# A helical minibinder on the strands and loops of a Flavobacterium lipocalin

The surface covered by this 93-residue minibinder belongs to a lipocalin family protein from Flavobacterium sp. Its strands carry aliphatic, aromatic and small polar side chains, and the adjoining loops add glutamines and aspartates. All structures here are predictions, and each outcome comes from comparing computed interfaces, with nothing measured.

Target sequence: MKKKIFYLLSFTFLLLQACSNSGSSDGSSSSSTSGSLVGKWESYQVGTFAPGTIITDSTPLMNQQFDCPTLKDYCQFGSQGSIKVVTYNTSCAEGGGIGTYTKIDNFINIYQNNVFQVTWEIISLTSTTLKIKYPSPATGTPDVIVVASLKKIQ

Starting binder: MSAEEYIRRIREAAERGDVERALEYVQQMREEHGTPRVYRRAIRMLERMLRELEERGDDSEEGDRIIDTLFKALSMLHSYMFYSIFDSPADDQ

The two are predicted to dock like this:
């Protein structure tokens, strides 16, 4: 009962107010990139939001779910510009894909077979944590903002 | 089965608070039709259901089960959305 009201307010109303209350990401936004992107990252919280939602480090997210009981999905950035996504289904069969990336400031441009896929914006990056957002590509429907918090696992 | 049919079945299972069935359809939809577009459509449908339940003000135990089902299904779909960046057909860009 309270979860229902709190959840909806968090996604549509309270999240917008919280983002507005933090104002611009002010001084913290420029200092959030102290770590290296290279490595293996596992999301622990995720969310999607309406276009124009202001996302900050304090924006509430949903807990990550995995289909495989023994293996967790992850992404991996290589030092030579590779990116790999590995997923596991309910039978723990491997899926995902590989591509390339470039990083310019807080923006990660991701390609597959030299075709642009998406730009991830880094909200924060430390030696152990990464938070990103990006607009999901849309054809014939409004975009959403995808957000993930990740922890470095290698 | 089509992605639209999976979305309808997820909705119907969620409407009766059938967590196991709803999540099973979400997982099957990922296997057969997993793309950002499909996940986004399902997310929008489930979020609409949450808003409708909030507007009705249903405080019953049945309403609580429906909300729990919706949250669990949404959590899975949000999880899939992040990892799906290579799942889009190139011609949809």
């Amino acid at each position: 009962m309270k979860k229902k009201i709190f959840y909806l307010l968090s996604f549509t109303f309270l999240l917008l107010q919280a983002c507005s209350n933090s104002g611009s990401s002010d001084g913290s936004s420029s200092s959030s990139t102290s770590g290296s992107l290279v490595g293996k990252w596992e999301s622990y919280q995720v969310g999607t939001f309406a276009p124009g939602t202001i996302i900050t480090d304090s924006t509430p997210l949903m807990n990550q779910q995995f289909d495989c009981p023994t293996l967790k999905d992850y992404c991996q950035f290589g030092s030579q510009g590779s990116i790999k996504v590995v997923t596991y289904n309910t039978s723990c069969a491997e899926g995902g894909g590989i591509g390339t990336y470039t990083k310019i400031d807080n923006f990660i441009n991701i390609y597959q077979n030299n075709v642009f896929q998406v730009t991830w914006e880094i909200i924060s990056l430390t030696s152990t944590t990464l938070k990103i957002k990006y607009p999901s590509p849309a054809t014939g429907t409004p975009d959403v903002i995808v957000v993930a918090s990740l922890k470095k696992i290698q | 089965m089509s992605a639209e049919e999976y979305i309808r079945r997820i909705r119907e299972a969620a409407e009766r608070g059938d967590v196991e069935r709803a999540l099973e359809y979400v997982q099957q939809m990922r296997e057969e039709h997993g793309t950002p577009r499909v996940y986004r459509r399902a997310i929008r449908m489930l979020e609409r259901m949450l808003r409708e339940l909030e507007e009705r003000g249903d405080d019953s135990e049945e309403g609580d089960r429906i909300i729990d089902t919706l949250f669990k299904a949404l959590s899975m779909l949000h999880s899939y959305m992040f990892y799906s960046i290579f799942d889009s057909p190139a011609d949809d860009q």

The binder meets this surface mainly through helix 4 and the loop after it, with further contacts from helices 2 and 3. Each step applies one or two swaps to the template, the best design so far, and is judged against it.

## Helix 4 and the following loop

The first step puts proline in place of Leu74, a residue of binder helix 4 with no lasting target contact. Predicted binding is far weaker, and the variant cannot be placed on the target with confidence. Proline lacks the amide hydrogen needed for helical hydrogen bonding, so it probably distorts the main binding helix.

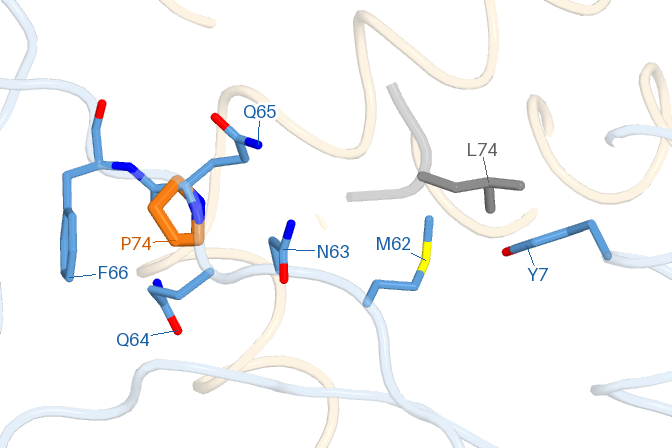
Proline in place of Leu74, laid onto the earlier pose near target Tyr7 and Met62 to Phe66, with the old side chain gray, the new one orange and target residues blue. These views use one predicted model apiece and draw its polar contacts as dashes; the description keeps to bonds found in a majority of the models.

Next comes lysine in place of Phe86, whose ring rests on target Ile83, Val85, Gly97 to Gly99, Ile110, Gln112 and Gln117. The variant ranks lower. In a shifted pose, lysine lies against target Gly96 and its backbone hydrogen-bonds to Gln112. A flexible, charged chain probably covers this largely nonpolar patch less well than a flat ring.

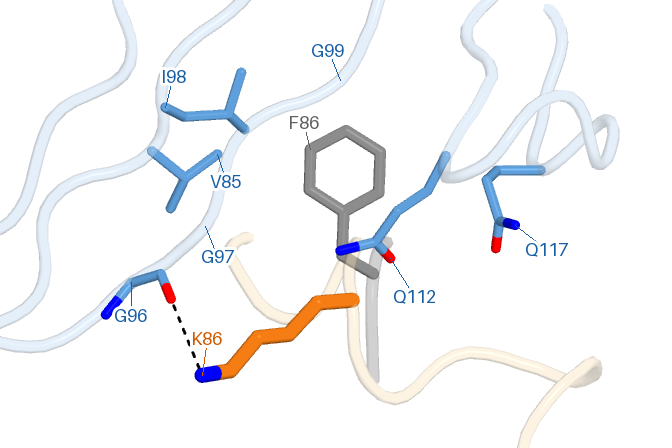
Lysine in place of Phe86, with target Val85, Gly96 to Gly99, Gln112 and Gln117.

Tyrosine in place of Met81 changes a side chain that only grazes target Tyr134 and Ser136. Predicted binding is improved, and this variant becomes the template. The ring meets target Pro137, while binder Phe71 gains target Val144 and binder Ser75 gains a backbone hydrogen bond to target Thr48. Either the ring's packing or these wider adjustments could account for the gain.

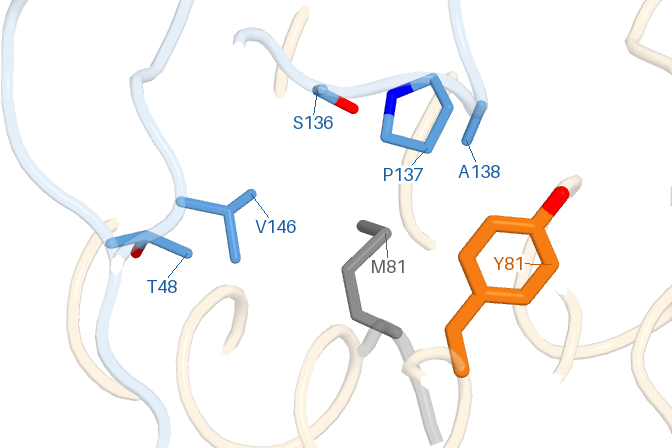
Tyrosine in place of Met81, beside target Ser136, Pro137 and Ala138.

## Polar contacts around target Asp67 and Asp73

On helix 2, lysine is tried in place of Arg30, which forms a salt bridge with target Asp67 and a hydrogen bond to the backbone of target Phe66. The swap is predicted to be severely damaging. Lysine keeps the salt bridge but loses the backbone bond, and binder Arg44 loses its bond to target Ala138. Charge alone seems insufficient, perhaps because arginine's branched tip can serve neighbouring acceptors at once.

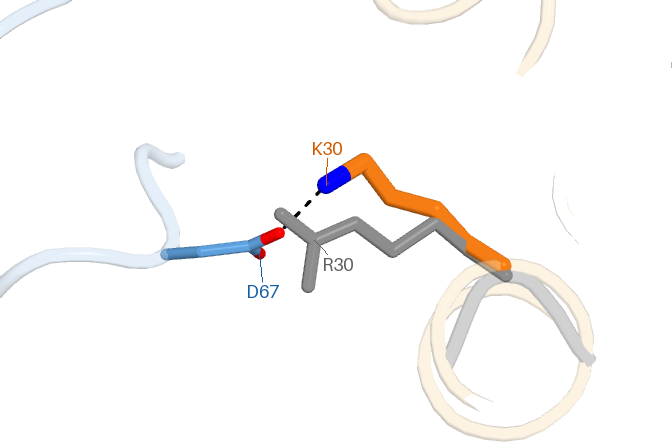
Lysine in place of Arg30 at target Asp67, with the old binder laid onto the new pose.

Phenylalanine in place of Tyr83 removes the hydroxyl from a loop residue that hydrogen-bonds to the backbone of target Ser43 and Asp73 and also touches target Tyr74, Val85 and Thr87. Predicted binding is reduced. The ring stays in its pocket, trading target Thr87 for Cys75, so the missing hydrogen bonds are the likely cause.

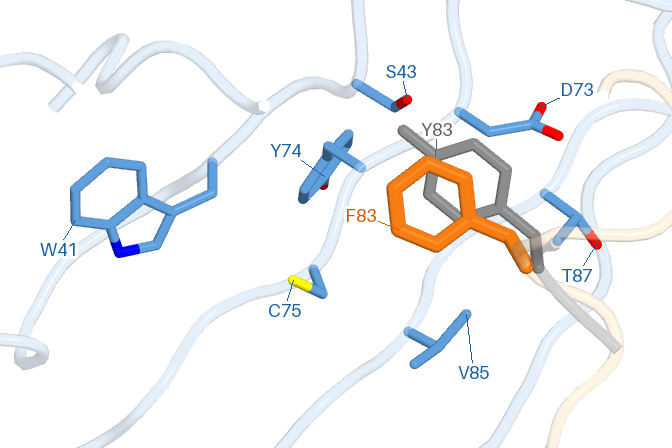
Phenylalanine in place of Tyr83, among target Ser43, Asp73, Tyr74, Cys75, Val85 and Thr87.

The following step combines lysine in place of Arg30 with alanine in place of Ser79. The arginine holds target Phe66 and Asp67, while the serine touches target Val46 and hydrogen-bonds along Asn63 to Gln65. The pair ranks far lower. The pose shifts, with lysine retaining target Asp67 and alanine resting on Gln64. Since lysine alone incurs a large loss, little can be inferred about alanine.

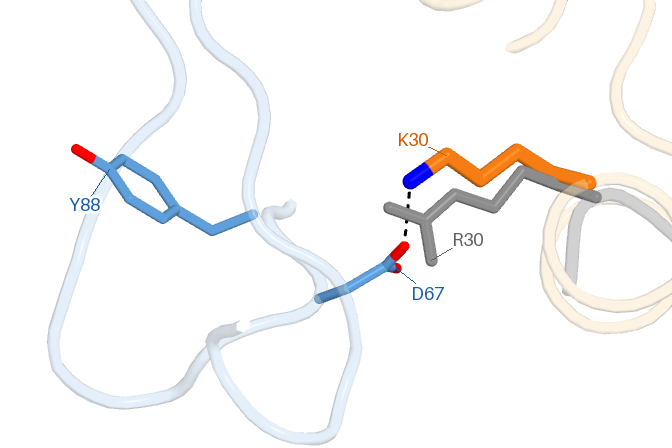
Lysine in place of Arg30 near target Asp67 and Tyr88, with the old binder laid onto the new pose.

## Helices 3 and 4 beside target Val144

Tyrosine in place of Leu50 enlarges a helix 3 residue that scarcely reaches target Val144. Predicted binding is essentially unchanged, and the template keeps leucine. The ring does settle against Val144, but this added contact apparently counts for little.

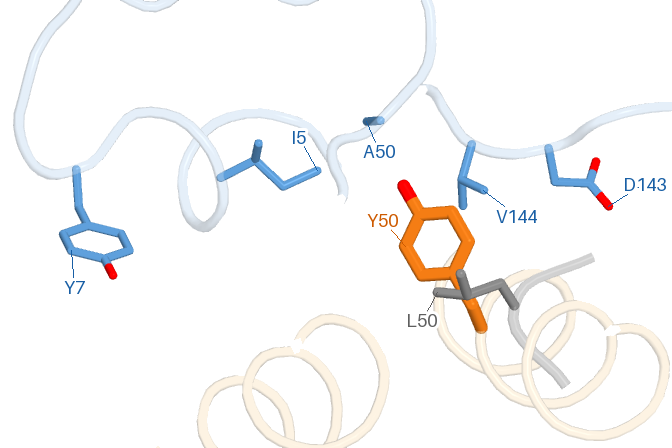
Tyrosine in place of Leu50, near target Tyr7, Ala50, Asp143 and Val144.

Leucine in place of Phe71 alters a helix 4 residue that covers target Thr48, Phe49, Ala50 and Val144 and makes a backbone hydrogen bond to Thr48. The result is much weaker predicted binding. Leucine touches target Met62 instead, and binder Arg51 loses its salt bridge to target Asp143. The cost may reflect this rearrangement more than side-chain size itself.

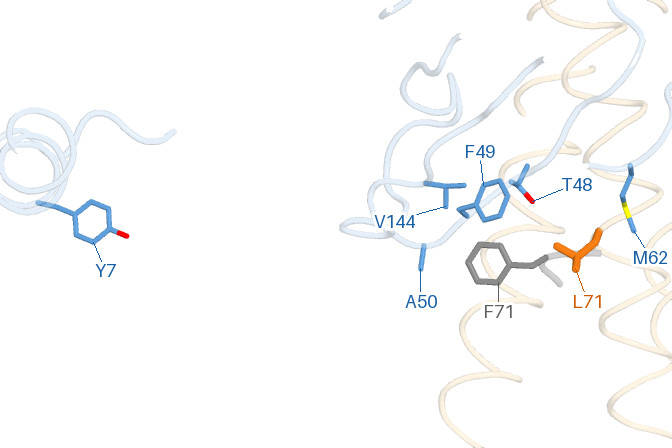
Leucine in place of Phe71, with target Thr48, Phe49, Ala50, Met62 and Val144.

Tyrosine in place of Leu50 returns alongside asparagine in place of Glu54. The leucine brushes target Val144, and the glutamate lies against target Tyr7. This design ranks higher, and both swaps enter the template. Binder Tyr50 only skims target Ala50, Asp143 and Val144, and Asn54 has no stable partner. Because tyrosine alone is neutral, the gain seems to require asparagine, although the contacts do not explain why.

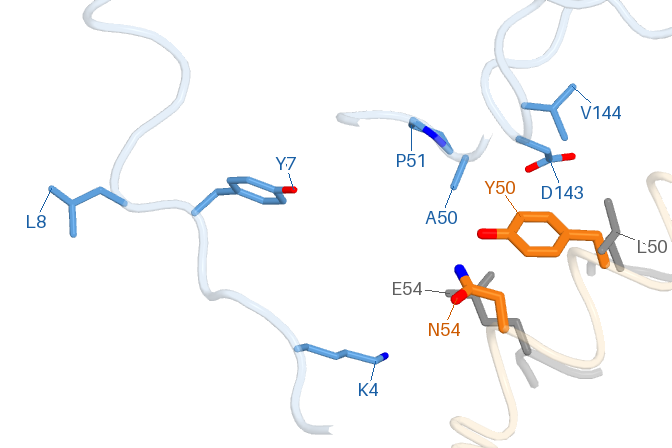
Tyrosine in place of Leu50 and asparagine in place of Glu54, near target Tyr7, Ala50, Asp143 and Val144.

## The strand surface under helix 4 and its loop

Alanine in place of Phe71 is paired with alanine in place of Ser79. The ring spans target Thr48 to Ala50 and Val144, and the serine meets target Val46 and Gln64. The combination is predicted to be tolerated, ranking about level, and is not carried forward. Binder Ala71 hardly reaches target Thr48, while Ala79 rests on target Gln64. Given the leucine result, this is surprising. Ala79, or a salt bridge gained between binder Arg30 and target Asp73, might compensate, but neither effect is isolated.

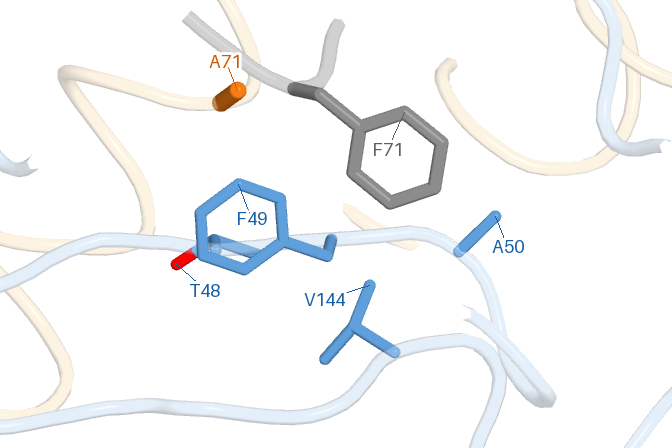
Alanine in place of Phe71, facing target Thr48, Phe49, Ala50 and Val144.

Phenylalanine in place of Tyr83 is now tried on the current template, where tyrosine still bonds to the backbone of target Ser43 and Asp73. Predicted binding is again weaker. The ring keeps most of its neighbours and no other binder residue changes its contacts, which strengthens the case for the hydroxyl.

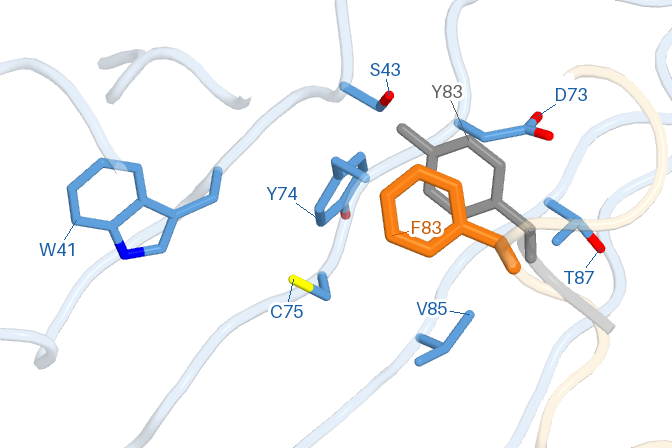
Phenylalanine in place of Tyr83, with target Trp41, Ser43, Asp73 to Cys75, Val85 and Thr87.

Glutamate in place of Leu74 introduces a charge at a position that now touches target Thr48. The variant ranks lower. Glutamate keeps that contact, but binder Phe71 loses target Phe49 and binder Glu47 loses its bond to target Thr139. A carboxylate is costly to shield from water and may unsettle the packing nearby.

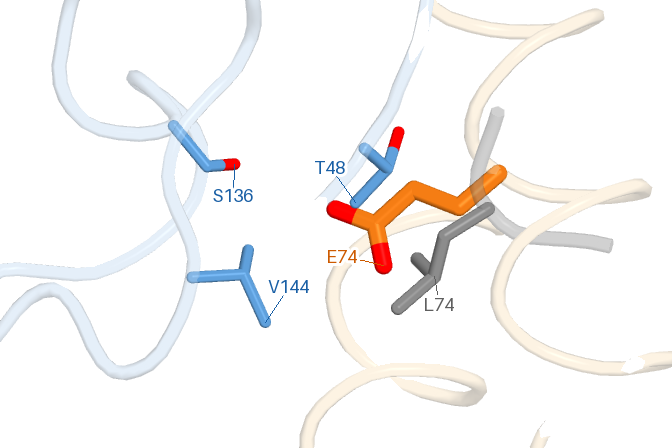
Glutamate in place of Leu74, near target Thr48, Ser136 and Val144.

## Binder Glu47 and the target loop around Ser136

One step joins asparagine in place of Glu47 with asparagine in place of Phe86. The glutamate hydrogen-bonds to target Ser136 and Thr139, and the ring covers the patch around target Ile98. Predicted binding is greatly reduced. The binder adopts a different pose, with Asn47 against target Phe107 and Asn86 just reaching target Ser30. Losing polar and nonpolar anchors together probably dislodges it, though their shares cannot be separated.

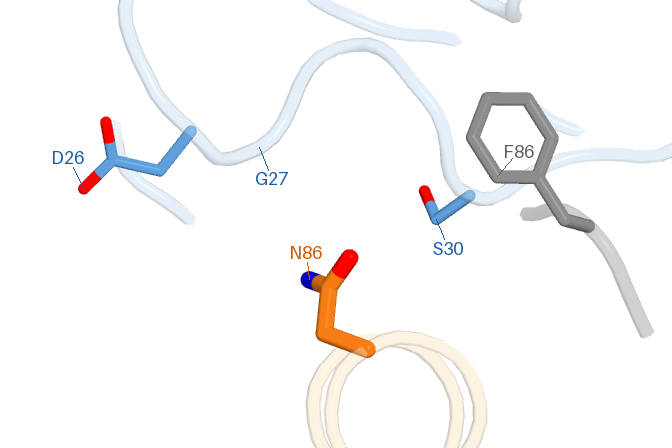
Asparagine in place of Phe86 near target Asp26, Gly27 and Ser30, with the old binder laid onto the new pose.

Aspartate in place of Glu47 shortens that same partner of target Ser136 and Thr139, while aspartate in place of Tyr80 removes a ring lying on target Gln65. The design ranks far below the template. In a shifted pose, binder Asp47 only grazes target Ser136 and Asp80 makes no consistent contact. Shorter reach, lost packing and extra negative charge near target aspartates could all contribute.

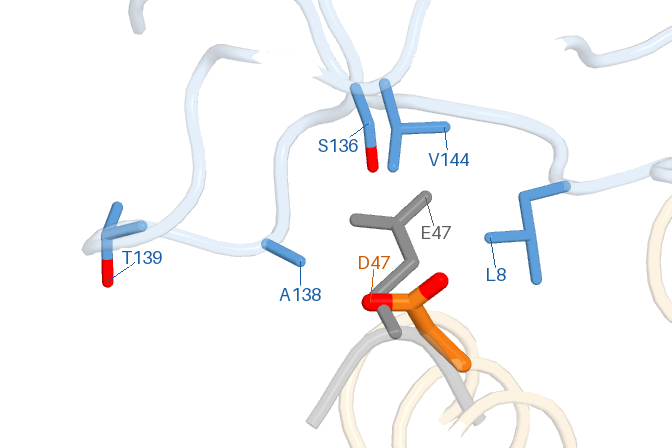
Aspartate in place of Glu47, with target Ser136, Ala138, Thr139 and Val144.

## Helix 4 between target Gln64 and Pro137

Alanine in place of Ser79 is next combined with methionine in place of Tyr81. The serine contacts target Val46 and Gln64, and the tyrosine leans on target Pro137. Predicted binding is stronger, making this the new template. Alanine keeps Val46 and the backbone bond to Gln64. Methionine only brushes Pro137, which binder His78 now touches. Since tyrosine earlier outranked methionine, alanine is a plausible contributor, perhaps through its preference for helices, but it is not tested alone.

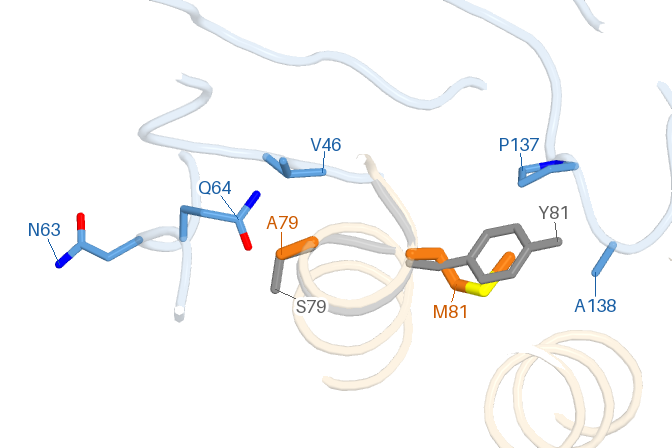
Alanine in place of Ser79 and methionine in place of Tyr81, with target Val46, Gln64 and Pro137.

Leucine in place of Phe71 then accompanies phenylalanine in place of Tyr83. The old residues respectively cover target Thr48 to Ala50 and Val144, and bond to the backbone of target Ser43 and Asp73. Together the swaps are predicted to be damaging. Leucine retains only Thr48, and phenylalanine occupies its pocket without the hydrogen bonds. Each swap ranks lower by itself on an earlier template, so both may contribute.

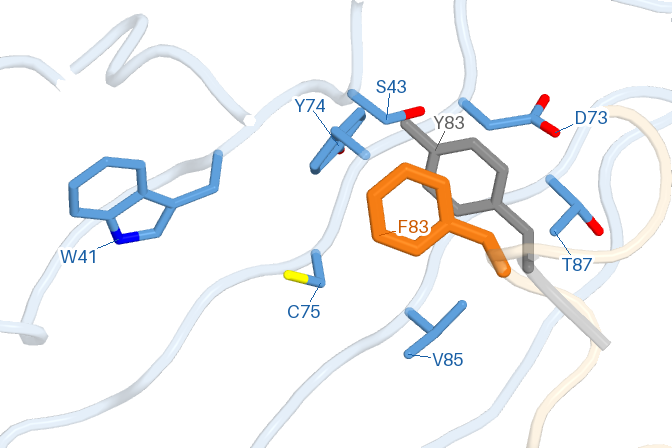
Phenylalanine in place of Tyr83, surrounded by target Ser43, Asp73, Tyr74, Cys75 and Val85.

Leucine in place of Lys72 comes with methionine in place of Ala79. The lysine lightly touches target Met62, and the alanine meets target Val46 and Gln64. Predicted binding stays about the same, so the template stands. Leucine remains peripheral, while methionine spreads over target Val46, Met62, Gln64 and Gln65. There seems to be room for a longer chain, though any benefit may be offset as binder Ile85 loses target Ile110.

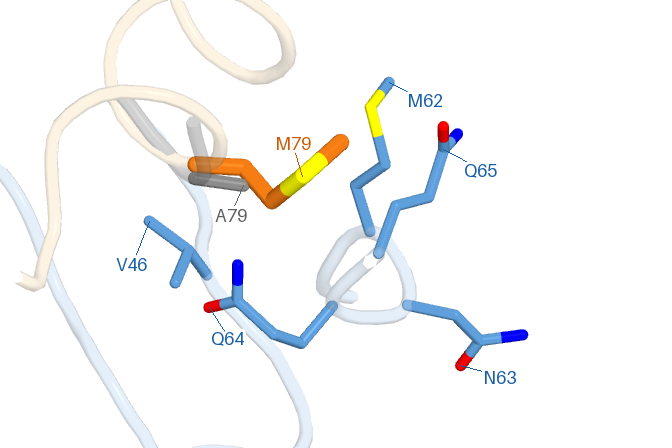
Methionine in place of Ala79, with target Val46 and Met62 to Gln65.

## The interface as a whole

The best design has tyrosine in place of Leu50, asparagine in place of Glu54 and alanine in place of Ser79, with Met81 as at the start. It ranks far higher than the starting binder, and its interface is predicted with confidence.

Final binder: MSAEEYIRRIREAAERGDVERALEYVQQMREEHGTPRVYRRAIRMLERMYRELNERGDDSEEGDRIIDTLFKALSMLHAYMFYSIFDSPADDQ

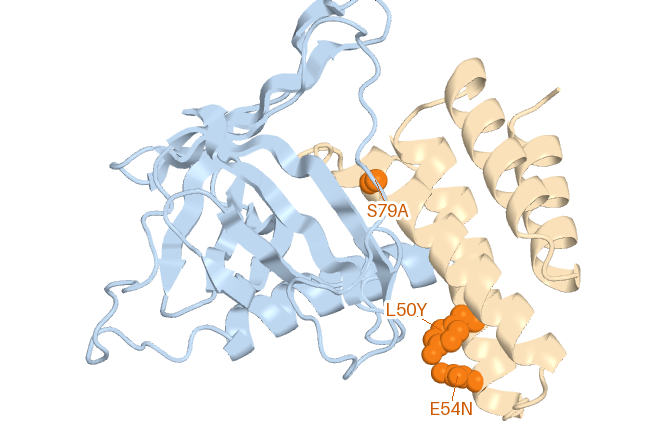
The final complex, with the target pale blue, the binder pale orange and side chains that differ from the start shown as orange spheres.

The predictions favor aromatic side chains against the target's strands. Binder position 83 is best served by tyrosine, which reaches the backbone of target Ser43 and Asp73, and position 86 by phenylalanine over target Gly97 to Gly99. Binder Phe82 also sits among target Trp120, Ile132 and Leu150, although it is never varied. Phenylalanine is preferred to leucine at binder position 71, even though alanine is tolerated there alongside Ala79.

Around this core, the predictions favor long polar side chains: binder Arg30 for target Phe66 and Asp67 and, on the evidence of paired swaps only, Glu47 for target Ser136 and Thr139. On the binder, Asn54 is favored in the company of Tyr50, position 79 accommodates alanine or methionine, and position 81 accommodates tyrosine or methionine. They argue against proline or glutamate at position 74, lysine at 30 or 86 and phenylalanine at 83, as well as paired asparagines at 47 and 86 or paired aspartates at 47 and 80.